# Substitutions in an antibody against a HigA antidote protein

The target is a HigA-family addiction module antidote protein from Desulfarculaceae: MYQKETPHPMHPGHVLLDQYLLPQQETISRLARRMKVPQGMLQRVVNGESPLCRALAHKLAQHYDQPVDYWLRLQVRYDQ

The starting antibody Fv, with heavy (H:) and light (L:) chains each numbered sequentially, is: VH: EVQLQQSGAELVRPGALVKLSCKASGFTFTDHLMHWVKQRPEQGLELIGWIYPRDGKTIYDPKFQDKASITADTSSNTAYLQLSSLTSEDTAVYYCARLDRGGLDYWGQGTTLTVSS VL: DIKMTQSPSSMSASLGESVTITCKASRDIIRLVSWYQQKPWKSPKTLIYYASKLADGVPSRFSGSGSGQDYSLTISSLESDDTATYYCLQVNYSPSTFGSGTKLELK

Predicted starting complex, target first:
Amino acid sequence: MYQKETPHPMHPGHVLLDQYLLPQQETISRLARRMKVPQGMLQRVVNGESPLCRALAHKLAQHYDQPVDYWLRLQVRYDQ
Amino acid sequence: EVQLQQSGAELVRPGALVKLSCKASGFTFTDHLMHWVKQRPEQGLELIGWIYPRDGKTIYDPKFQDKASITADTSSNTAYLQLSSLTSEDTAVYYCARLDRGGLDYWGQGTTLTVSS
Amino acid sequence: DIKMTQSPSSMSASLGESVTITCKASRDIIRLVSWYQQKPWKSPKTLIYYASKLADGVPSRFSGSGSGQDYSLTISSLESDDTATYYCLQVNYSPSTFGSGTKLELK
């Protein structure tokens, strides 16, 4: 496919930003504090610069009403 | 292909009410914040607000809190901007734009609103 | 509201030169800034998101940088097609805030 007619899956960090953080007016710094994860690690994932690892998937599953597998599948789809 | 098709130009009298539309295609409408942006002649861009079509949540810039009402219809993939109590200050081009990856990556063509007294 | 102070308000430059436009936020916006190009009578076009990520189809002579409160857009090897007004936007804080714009004209 030589055109952008079929969308590439979003990076899981972009899903987190666009569908959870921004709609809920949650900042990266506040979320990192509430989940007890390093802010720099969360920032890199949100920017699409690092993958959403299993450890972060577990933290997100505890924080949002989505299972661990939901988050992991976003990364799998992105990597394909 | 992502497209945002806005409704046509409007010429209205002061005090009137107008409803502008922005029909989305080529993407999942409920996955993206939809922004409305105002630009007066020869002036910069101002955010009016946004709507999250998944749940209807809206946010407005305080300057527009009592002027604008943003809605969305997920069955027609259309966002709406309603403006009330129109004055000459409302004469502008109004854009819709979708948020993706923390930025406004696709913009509608703009709707020109002229409030003539 | 977060204030985005964009400078300069206008500038002139020659083909082939390099120019830099800046935006300073009133608070740390943690790189959640994007840059837009708008030509007369046209909708804005996205150039950069996440401070430094080039949008699809945008030439690599556009680049973004910055962190904290200070961000910049650099256009190298200017072409006549670069005549436009440029805006920054922060999305870290609601409501999102545009810079006031920089009008770039080629001599």
């Amino acid at each position: 496919m030589y055109q952008k007619e079929t969308p590439h899956p979003m990076h899981p960090g972009h899903v987190l930003l666009d569908q959870y953080l921004l709609p809920q007016q949650e900042t990266i710094s506040r979320l990192a504090r509430r989940m007890k994860v390093p802010q720099g690690m969360l920032q890199r994932v949100v920017n699409g610069e690092s993958p959403l690892c299993r450890a972060l998937a577990h933290k997100l599953a505890q924080h949002y009403d989505q299972p661990v597998d939901y988050w992991l599948r976003l990364q799998v789809r992105y990597d394909q | 292909e992502v497209q945002l098709q806005q409704s046509g130009a409007e010429l209205v009298r002061p005090g009137a009410l107008v409803k502008l539309s922005c029909k989305a295609s080529g993407f999942t409408f409920t996955d993206h914040l939809m922004h409305w942006v105002k630009q007066r002649p020869e002036q910069g861009l101002e955010l009016i607000g946004w709507i999250y079509p998944r749940d209807g949540k809206t946010i407005y810039d305080p300057k527009f809190q009592d002027k604008a009402s943003i809605t969305a219809d997920t069955s027609s993939n259309t966002a709406y901007l309603q403006l009330s109590s129109l004055t000459s200050e409302d004469t502008a081009v109004y854009y819709c734009a979708r948020l993706d990856r923390g930025g406004l990556d696709y913009w509608g063509q703009g709707t020109t609103l002229t409030v003539s007294s | 509201d977060i204030k985005m102070t964009q400078s300069p308000s206008s500038m002139s430059a020659s083909l082939g030169e390099s120019v830099t436009i800046t935006c300073k936020a009133s608070r740390d916006i943690i790189r959640l800034v994007s840059w837009y190009q708008q030509k007369p009578w046209k909708s804005p076009k996205t150039l950069i998101y996440y401070a430094s990520k080039l949008a699809d189809g945008v030439p690599s002579r556009f680049s973004g940088s910055g962190s904290g409160q200070d961000y910049s857009l650099t256009i190298s090897s200017l072409e006549s097609d670069d005549t436009a007004t440029y805006y920054c936007l922060q999305v870290n804080y609601s409501p999102s805030t545009f810079g006031s714009g920089t009008k770039l004209e080629l001599k």

All structures and binding outcomes here are predictions, with no experiments behind them.

## L:S94Y

Is binding to the target preserved with L:S94Y? No, predicted binding is reduced, so the starting design remains the template, the design on which each candidate is built. L:Ser94, in CDR-L3, rests against Gln25 in a target loop. With tyrosine, the complex cannot be modelled confidently, perhaps because the ring needs more room than this spot offers.

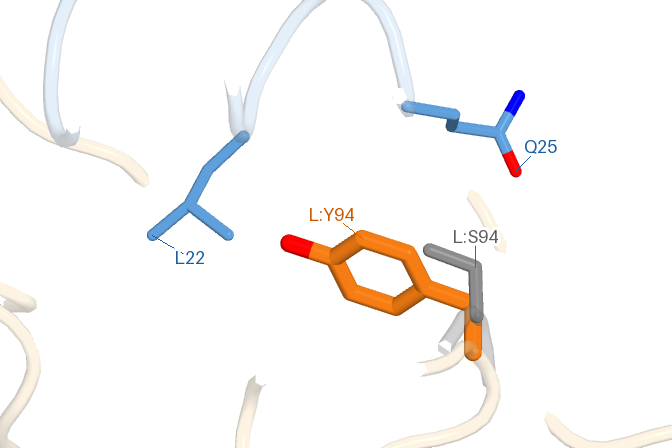
L:S94Y near target Leu22 and Gln25, with the old side chain in gray, the new one in orange and target residues in blue. Dashes in these pictures mark polar contacts in a single prediction; some don't hold up in repeat predictions, and the text doesn't count them.

## H:R101L/H:G102N/L:K53R

Is binding lost with H:R101L/H:G102N/L:K53R? Yes, it is predicted to decline. In the template's CDR-H3, H:Arg101 lies against target His14, and the backbones of H:Arg101 and H:Gly102 hydrogen-bond to target Asp18. In CDR-L2, L:Lys53 forms a salt bridge with target Glu49. The candidate has no reliable pose, and no single substitution can be blamed.

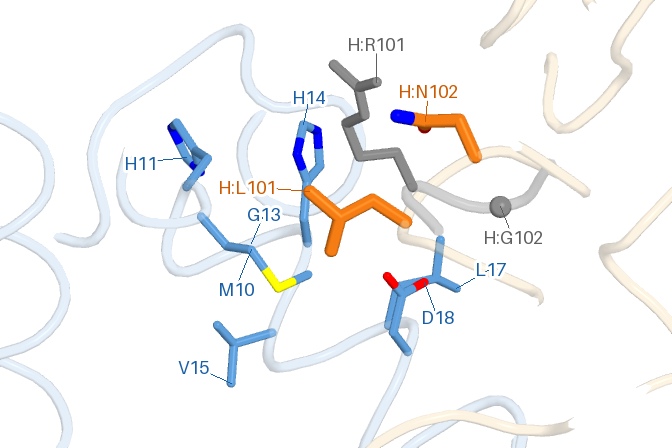
H:R101L and H:G102N overlaid on the template's pose, near target His14, Leu17 and Asp18.

## H:G102E

How does H:G102E stack up against the template? Its predicted binding falls behind. The H:Gly102 backbone bonds to target Asp18, so glutamate would bring both bulk and negative charge close to an acidic residue. Either could hurt, though the model is too uncertain to show the new contacts.

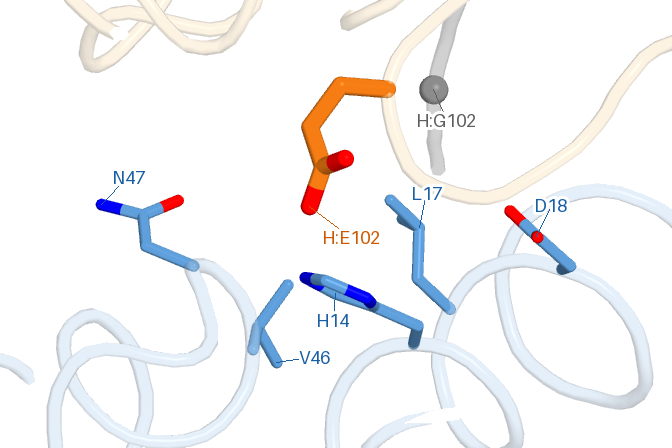
H:G102E overlaid on the template's pose, near target His14, Leu17 and Asp18.

## H:D31R/H:G102A/L:V91I

Does binding survive H:D31R/H:G102A/L:V91I? It is reduced in the prediction. H:Asp31 in CDR-H1 only grazes target Gln19, as L:Val91 in CDR-L3 does target Leu22. Even alanine might crowd the close approach of H:Gly102 to target Asp18, but with simultaneous changes and no trustworthy structure, that remains a guess.

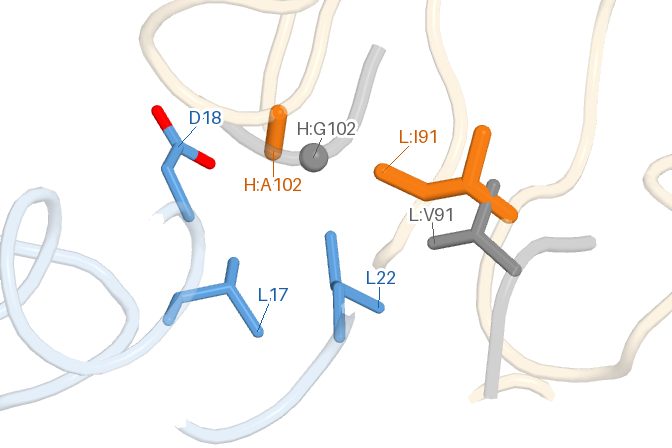
H:G102A and L:V91I with target Leu17, Asp18 and Leu22.

## L:L32F

Does L:L32F cost binding? Yes, computed binding declines. L:Leu32 in CDR-L1 makes a hydrophobic contact with Leu17 on a target helix. Phenylalanine is also hydrophobic, yet the candidate finds no convincing placement, which suggests that size and shape matter here too.

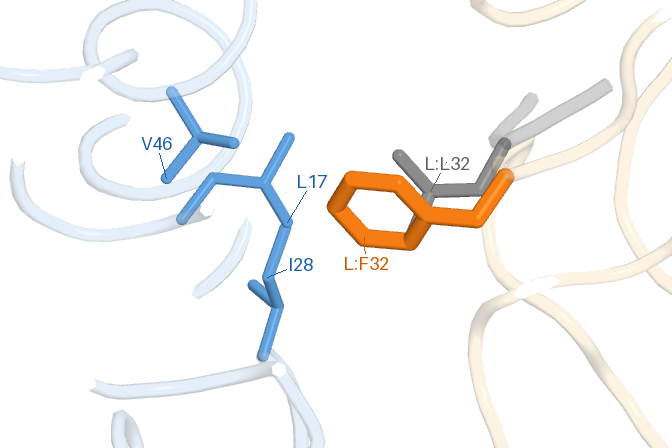
L:L32F with target Leu17, Ile28 and Val46.

## H:Y52G/L:L32F/L:Y50N

Where does H:Y52G/L:L32F/L:Y50N stand against the template? Behind it on predicted binding. H:Tyr52 in CDR-H2 covers target Pro23 and hydrogen-bonds to the backbone of target Gln19. L:Tyr50 in CDR-L2 touches target His14, Leu17 and Asn47 and bonds to the backbone of target Val46.

Removing both rings probably sacrifices packing, though the new arrangement is unresolved. L:L32F is already unfavorable alone, so the effect of the other substitutions is unclear.

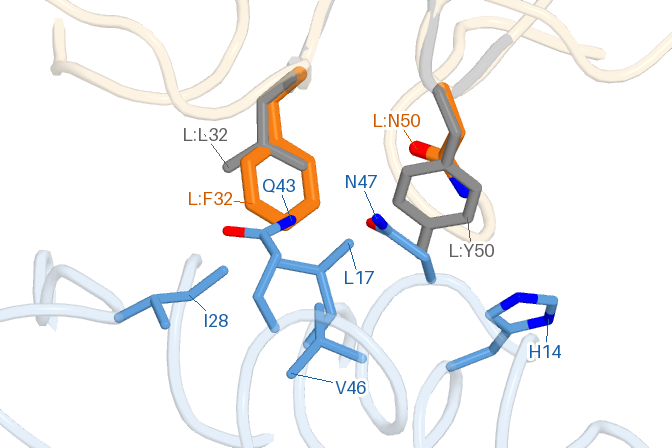
L:Y50N and L:L32F overlaid on the template's pose, near target His14, Leu17, Val46 and Asn47.

## H:L33F/H:W50I/H:R101H

Is binding preserved with H:L33F/H:W50I/H:R101H? No, it is predicted to weaken. H:Leu33 in CDR-H1 packs against target Leu22 and Pro23, H:Trp50 in CDR-H2 meets the same proline, and H:Arg101 meets target His14. Reshaping these side chains together may spoil the fit, but there is no dependable model to show where.

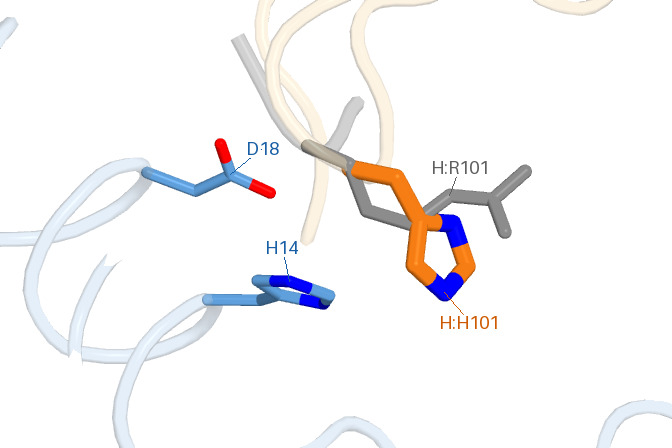
H:R101H with target His14 and Asp18.

## H:D31Q

Is binding lost with H:D31Q? Yes, modelled binding declines. H:Asp31 only brushes target Gln19, yet the glutamine candidate cannot be placed with confidence. The contacts do not explain this result.

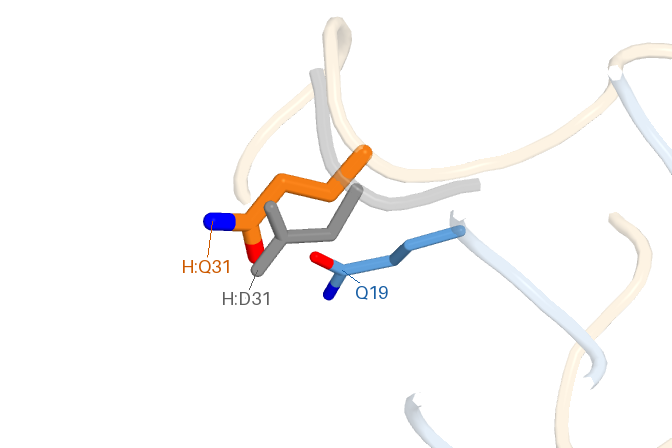
H:D31Q beside target Gln19.

## H:R101N

How does H:R101N compare with the template? It trails on predicted binding, and its pose is uncertain. Asparagine could in principle keep the backbone hydrogen bond to target Asp18. The likelier loss is therefore the long arginine side chain lying against target His14.

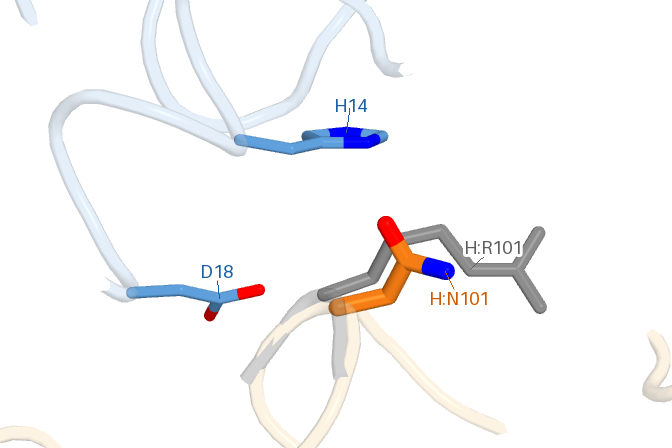
H:R101N with target His14 and Asp18.

## L:L32W

Does binding hold up with L:L32W? No, it is expected to drop. The leucine's contact with target Leu17 gives way to a poorly defined complex, as it does with phenylalanine. Together, the aromatic substitutions suggest a space better suited to a smaller aliphatic side chain.

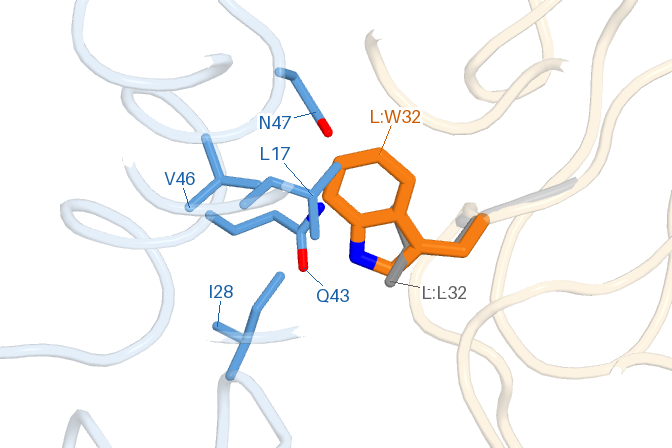
L:L32W overlaid on the template's pose, near target Leu17, Ile28 and Val46.

## H:L99K/H:R101L/L:N92E

Does H:L99K/H:R101L/L:N92E give up binding? Yes, predicted binding declines. In the template, H:Leu99 in CDR-H3 sits against target Leu22, H:Arg101 meets target His14, and L:Asn92 in CDR-L3 skims target Thr27. A charged lysine beside the target's leucine could be costly, as could losing the arginine. No firm pose emerges to separate these possibilities.

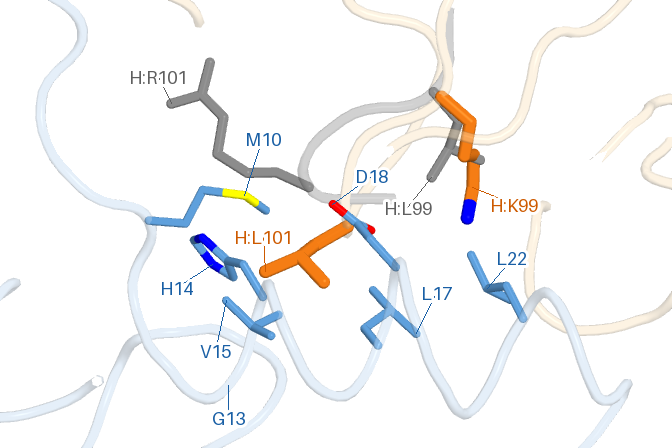
H:R101L and H:L99K overlaid on the template's pose, near target His14, Asp18 and Leu22.

## L:S94G

How does L:S94G stack up against the template? It comes out ahead on predicted binding. Where serine simply rests on target Gln25, glycine makes a backbone hydrogen bond to it. Its small size and flexibility plausibly let the loop approach more favorably, which also fits the setback with tyrosine.

Some packing disappears elsewhere: H:Leu33 with target Leu22, H:Ile59 with target Gln25, and L:Tyr50 with target Asn47. L:S94G is carried forward in the new template.

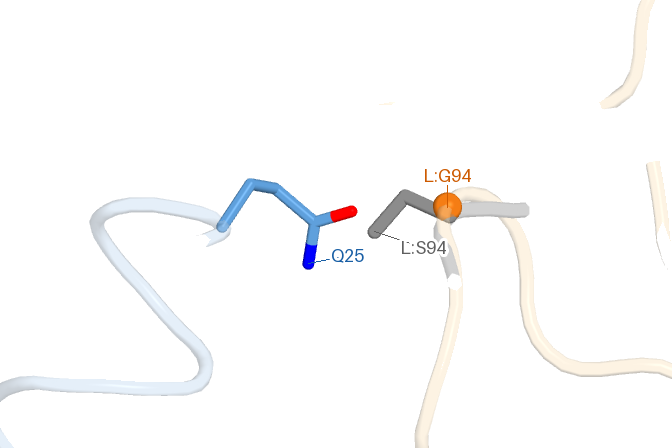
L:S94G beside target Gln25.

## H:L33P

Is binding preserved with H:L33P? No, it is predicted to fall sharply. H:Leu33 still packs against target Pro23 in the template, while the proline candidate has no credible pose. Proline shortens the side chain's reach, restricts the backbone and removes its amide hydrogen, so it may distort CDR-H1 as well. The leucine stays.

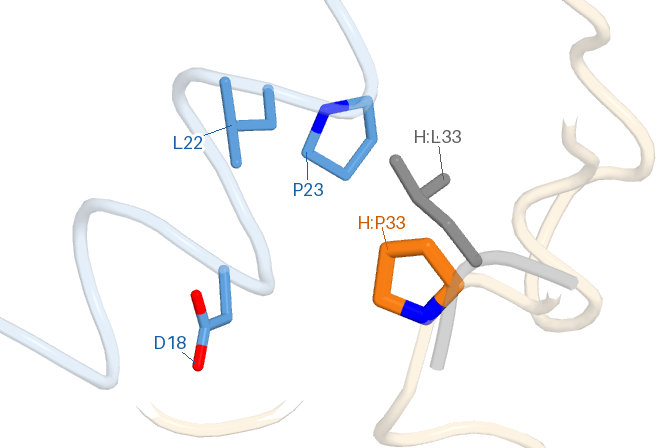
H:L33P with target Asp18, Leu22 and Pro23.

## L:I30D

Is binding lost with L:I30D? No, the prediction shows a large gain. L:Ile30 in CDR-L1 packs against target Ile28 and Gln43, whereas aspartate hydrogen-bonds to both the backbone and the side chain of target Ser29. Target Ile28 and Ser29 lie at the start of a helix, where exposed backbone amides are natural partners for a carboxylate. That probably accounts for the benefit.

The pose also shifts. H:Leu33 regains target Leu22, L:Lys53 adds packing against target Glu49, and L:Tyr50 trades target His14 for Asn47. This candidate becomes the template.

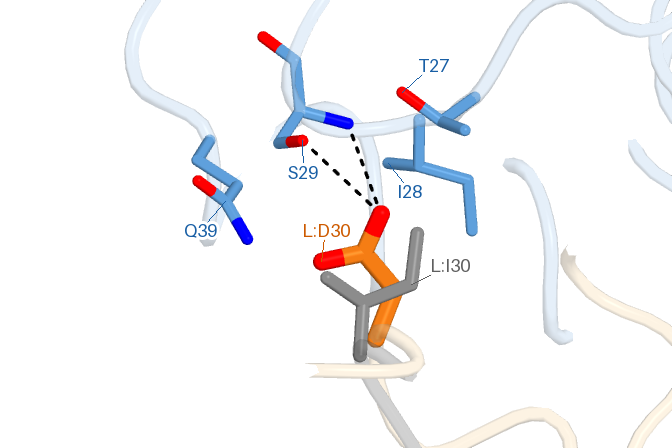
L:I30D with the previous binder overlaid on the new pose, near target Thr27, Ile28, Ser29 and Gln39.

## L:D30E

Where does L:D30E stand against the template? Ahead of it on computed binding. Glutamate keeps the bonds to target Ser29, adds one to the backbone of target Ile28 and packs against that residue. Its extra methylene seems to bring more of the helix's first turn within reach. Although L:Asn92 loses its packing against target Thr27, L:Glu30 is carried forward.

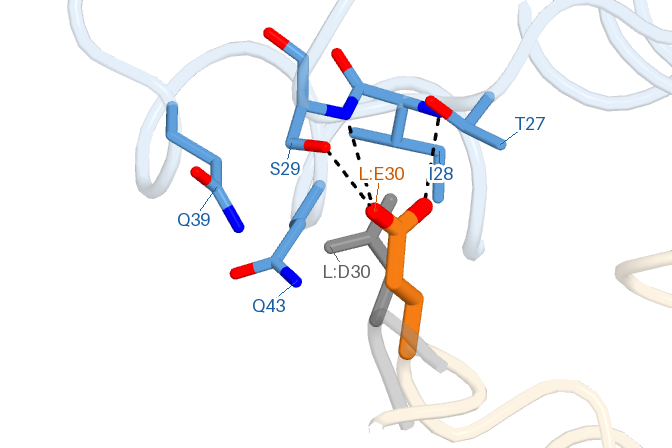
L:D30E with target Thr27, Ile28, Ser29 and Gln43.

## L:N92T

Is binding preserved with L:N92T? Yes, predicted binding is essentially unchanged. Asparagine and threonine both make only glancing contact with target Thr27. Elsewhere, H:Trp50 picks up target Gln25, L:Tyr50 recovers target His14, and the L:Glu30 backbone bonds to target Gln43, while L:Lys53 loses its packing against target Asn47. The reshuffle brings no clear advantage, so the template keeps L:Asn92.

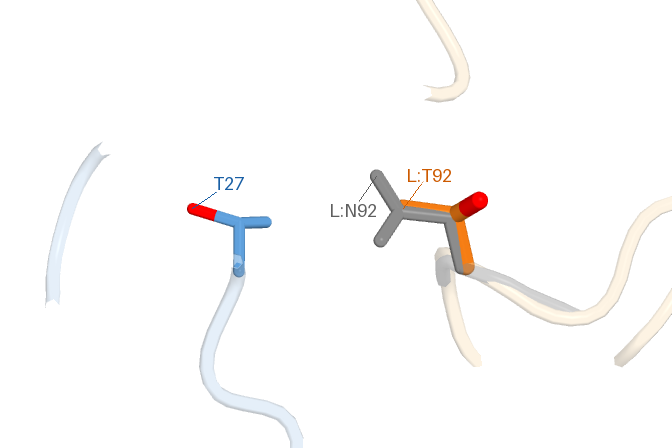
L:N92T beside target Thr27.

## L:E30F

Does L:E30F cost binding? Yes, modelled binding declines steeply. Phenylalanine leans on target Ser29 and makes a backbone hydrogen bond to target Gln43, but its ring cannot replace the carboxylate's bonds to target Ile28 and Ser29. This supports the idea that the site rewards hydrogen-bond acceptors over hydrophobic bulk. The glutamate stays.

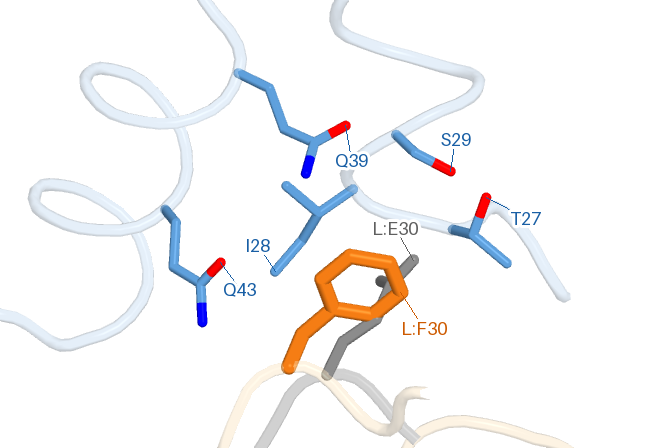
L:E30F with target Ile28, Ser29 and Gln43.

## H:Y52F/H:D100S/L:Y50L

How does H:Y52F/H:D100S/L:Y50L compare with the template? It moves ahead on predicted binding. H:Phe52 gives up the tyrosine's hydrogen bond to the target Gln19 backbone, but packs against that residue and target Pro23. L:Leu50 keeps the contact with target Asn47 using a smaller side chain, and the L:Glu30 backbone gains a bond to target Gln43.

In CDR-H3, H:Asp100 holds a negative charge close to target Asp18, while its neutral replacement only grazes target Met10 and Asp18. Relief of that repulsion is a plausible explanation, but none of these substitutions is tested alone. They are carried forward together.

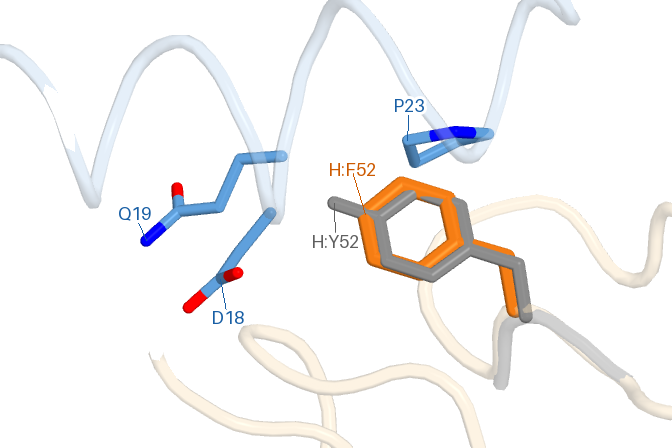
H:Y52F with target Asp18, Gln19 and Pro23.

## The final design: H:Y52F/H:D100S/L:I30E/L:Y50L/L:S94G

That candidate is the best overall, with a confidently modelled interface and far better predicted binding than the starting antibody.

Its sequence is: VH: EVQLQQSGAELVRPGALVKLSCKASGFTFTDHLMHWVKQRPEQGLELIGWIFPRDGKTIYDPKFQDKASITADTSSNTAYLQLSSLTSEDTAVYYCARLSRGGLDYWGQGTTLTVSS VL: DIKMTQSPSSMSASLGESVTITCKASRDIERLVSWYQQKPWKSPKTLIYLASKLADGVPSRFSGSGSGQDYSLTISSLESDDTATYYCLQVNYGPSTFGSGTKLELK

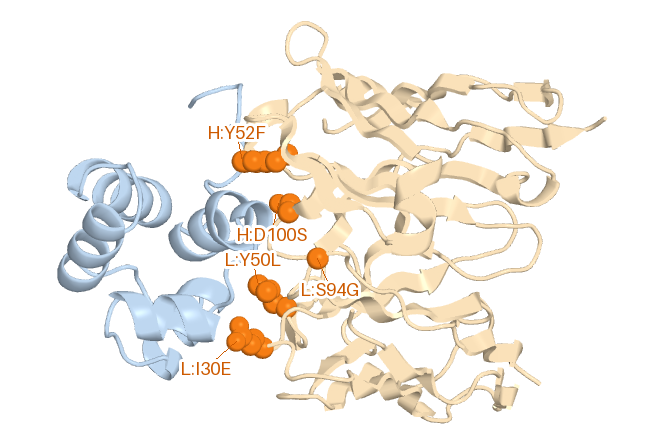
The final complex, with the target in pale blue, the binder in pale orange and side chains that differ from the start as orange spheres.

## What this target wants from a binder

The predictions most clearly favor a carboxylate at L:30, facing the helix that begins at target Ile28 and Ser29. Glutamate does best, aspartate comes next, and isoleucine and phenylalanine lag far behind. They also favor glycine where the binder's backbone bonds to the target at L:94 and H:102, beside target Gln25 and Asp18 respectively.

The modelled hydrophobic contacts center on target Pro23, surrounded by H:Leu33, H:Trp50 and H:Phe52, with H:Leu99 on target Leu22 and L:Leu32 on target Leu17. Arginine is preferred at H:101, against target His14. H:Arg54 keeps its hydrogen bond to target Gln19 and L:Lys53 its salt bridge to target Glu49, although neither is probed alone. A neutral H:Ser100 near target Asp18 is favored as part of a set with H:Phe52 and L:Leu50.

The predictions argue against aromatic rings at L:30, L:32 and L:94, proline at H:33, asparagine at H:101 and glutamate at H:102. Even light contacts deserve care: threonine is tolerated at L:92, but glutamine at H:31 lowers predicted binding.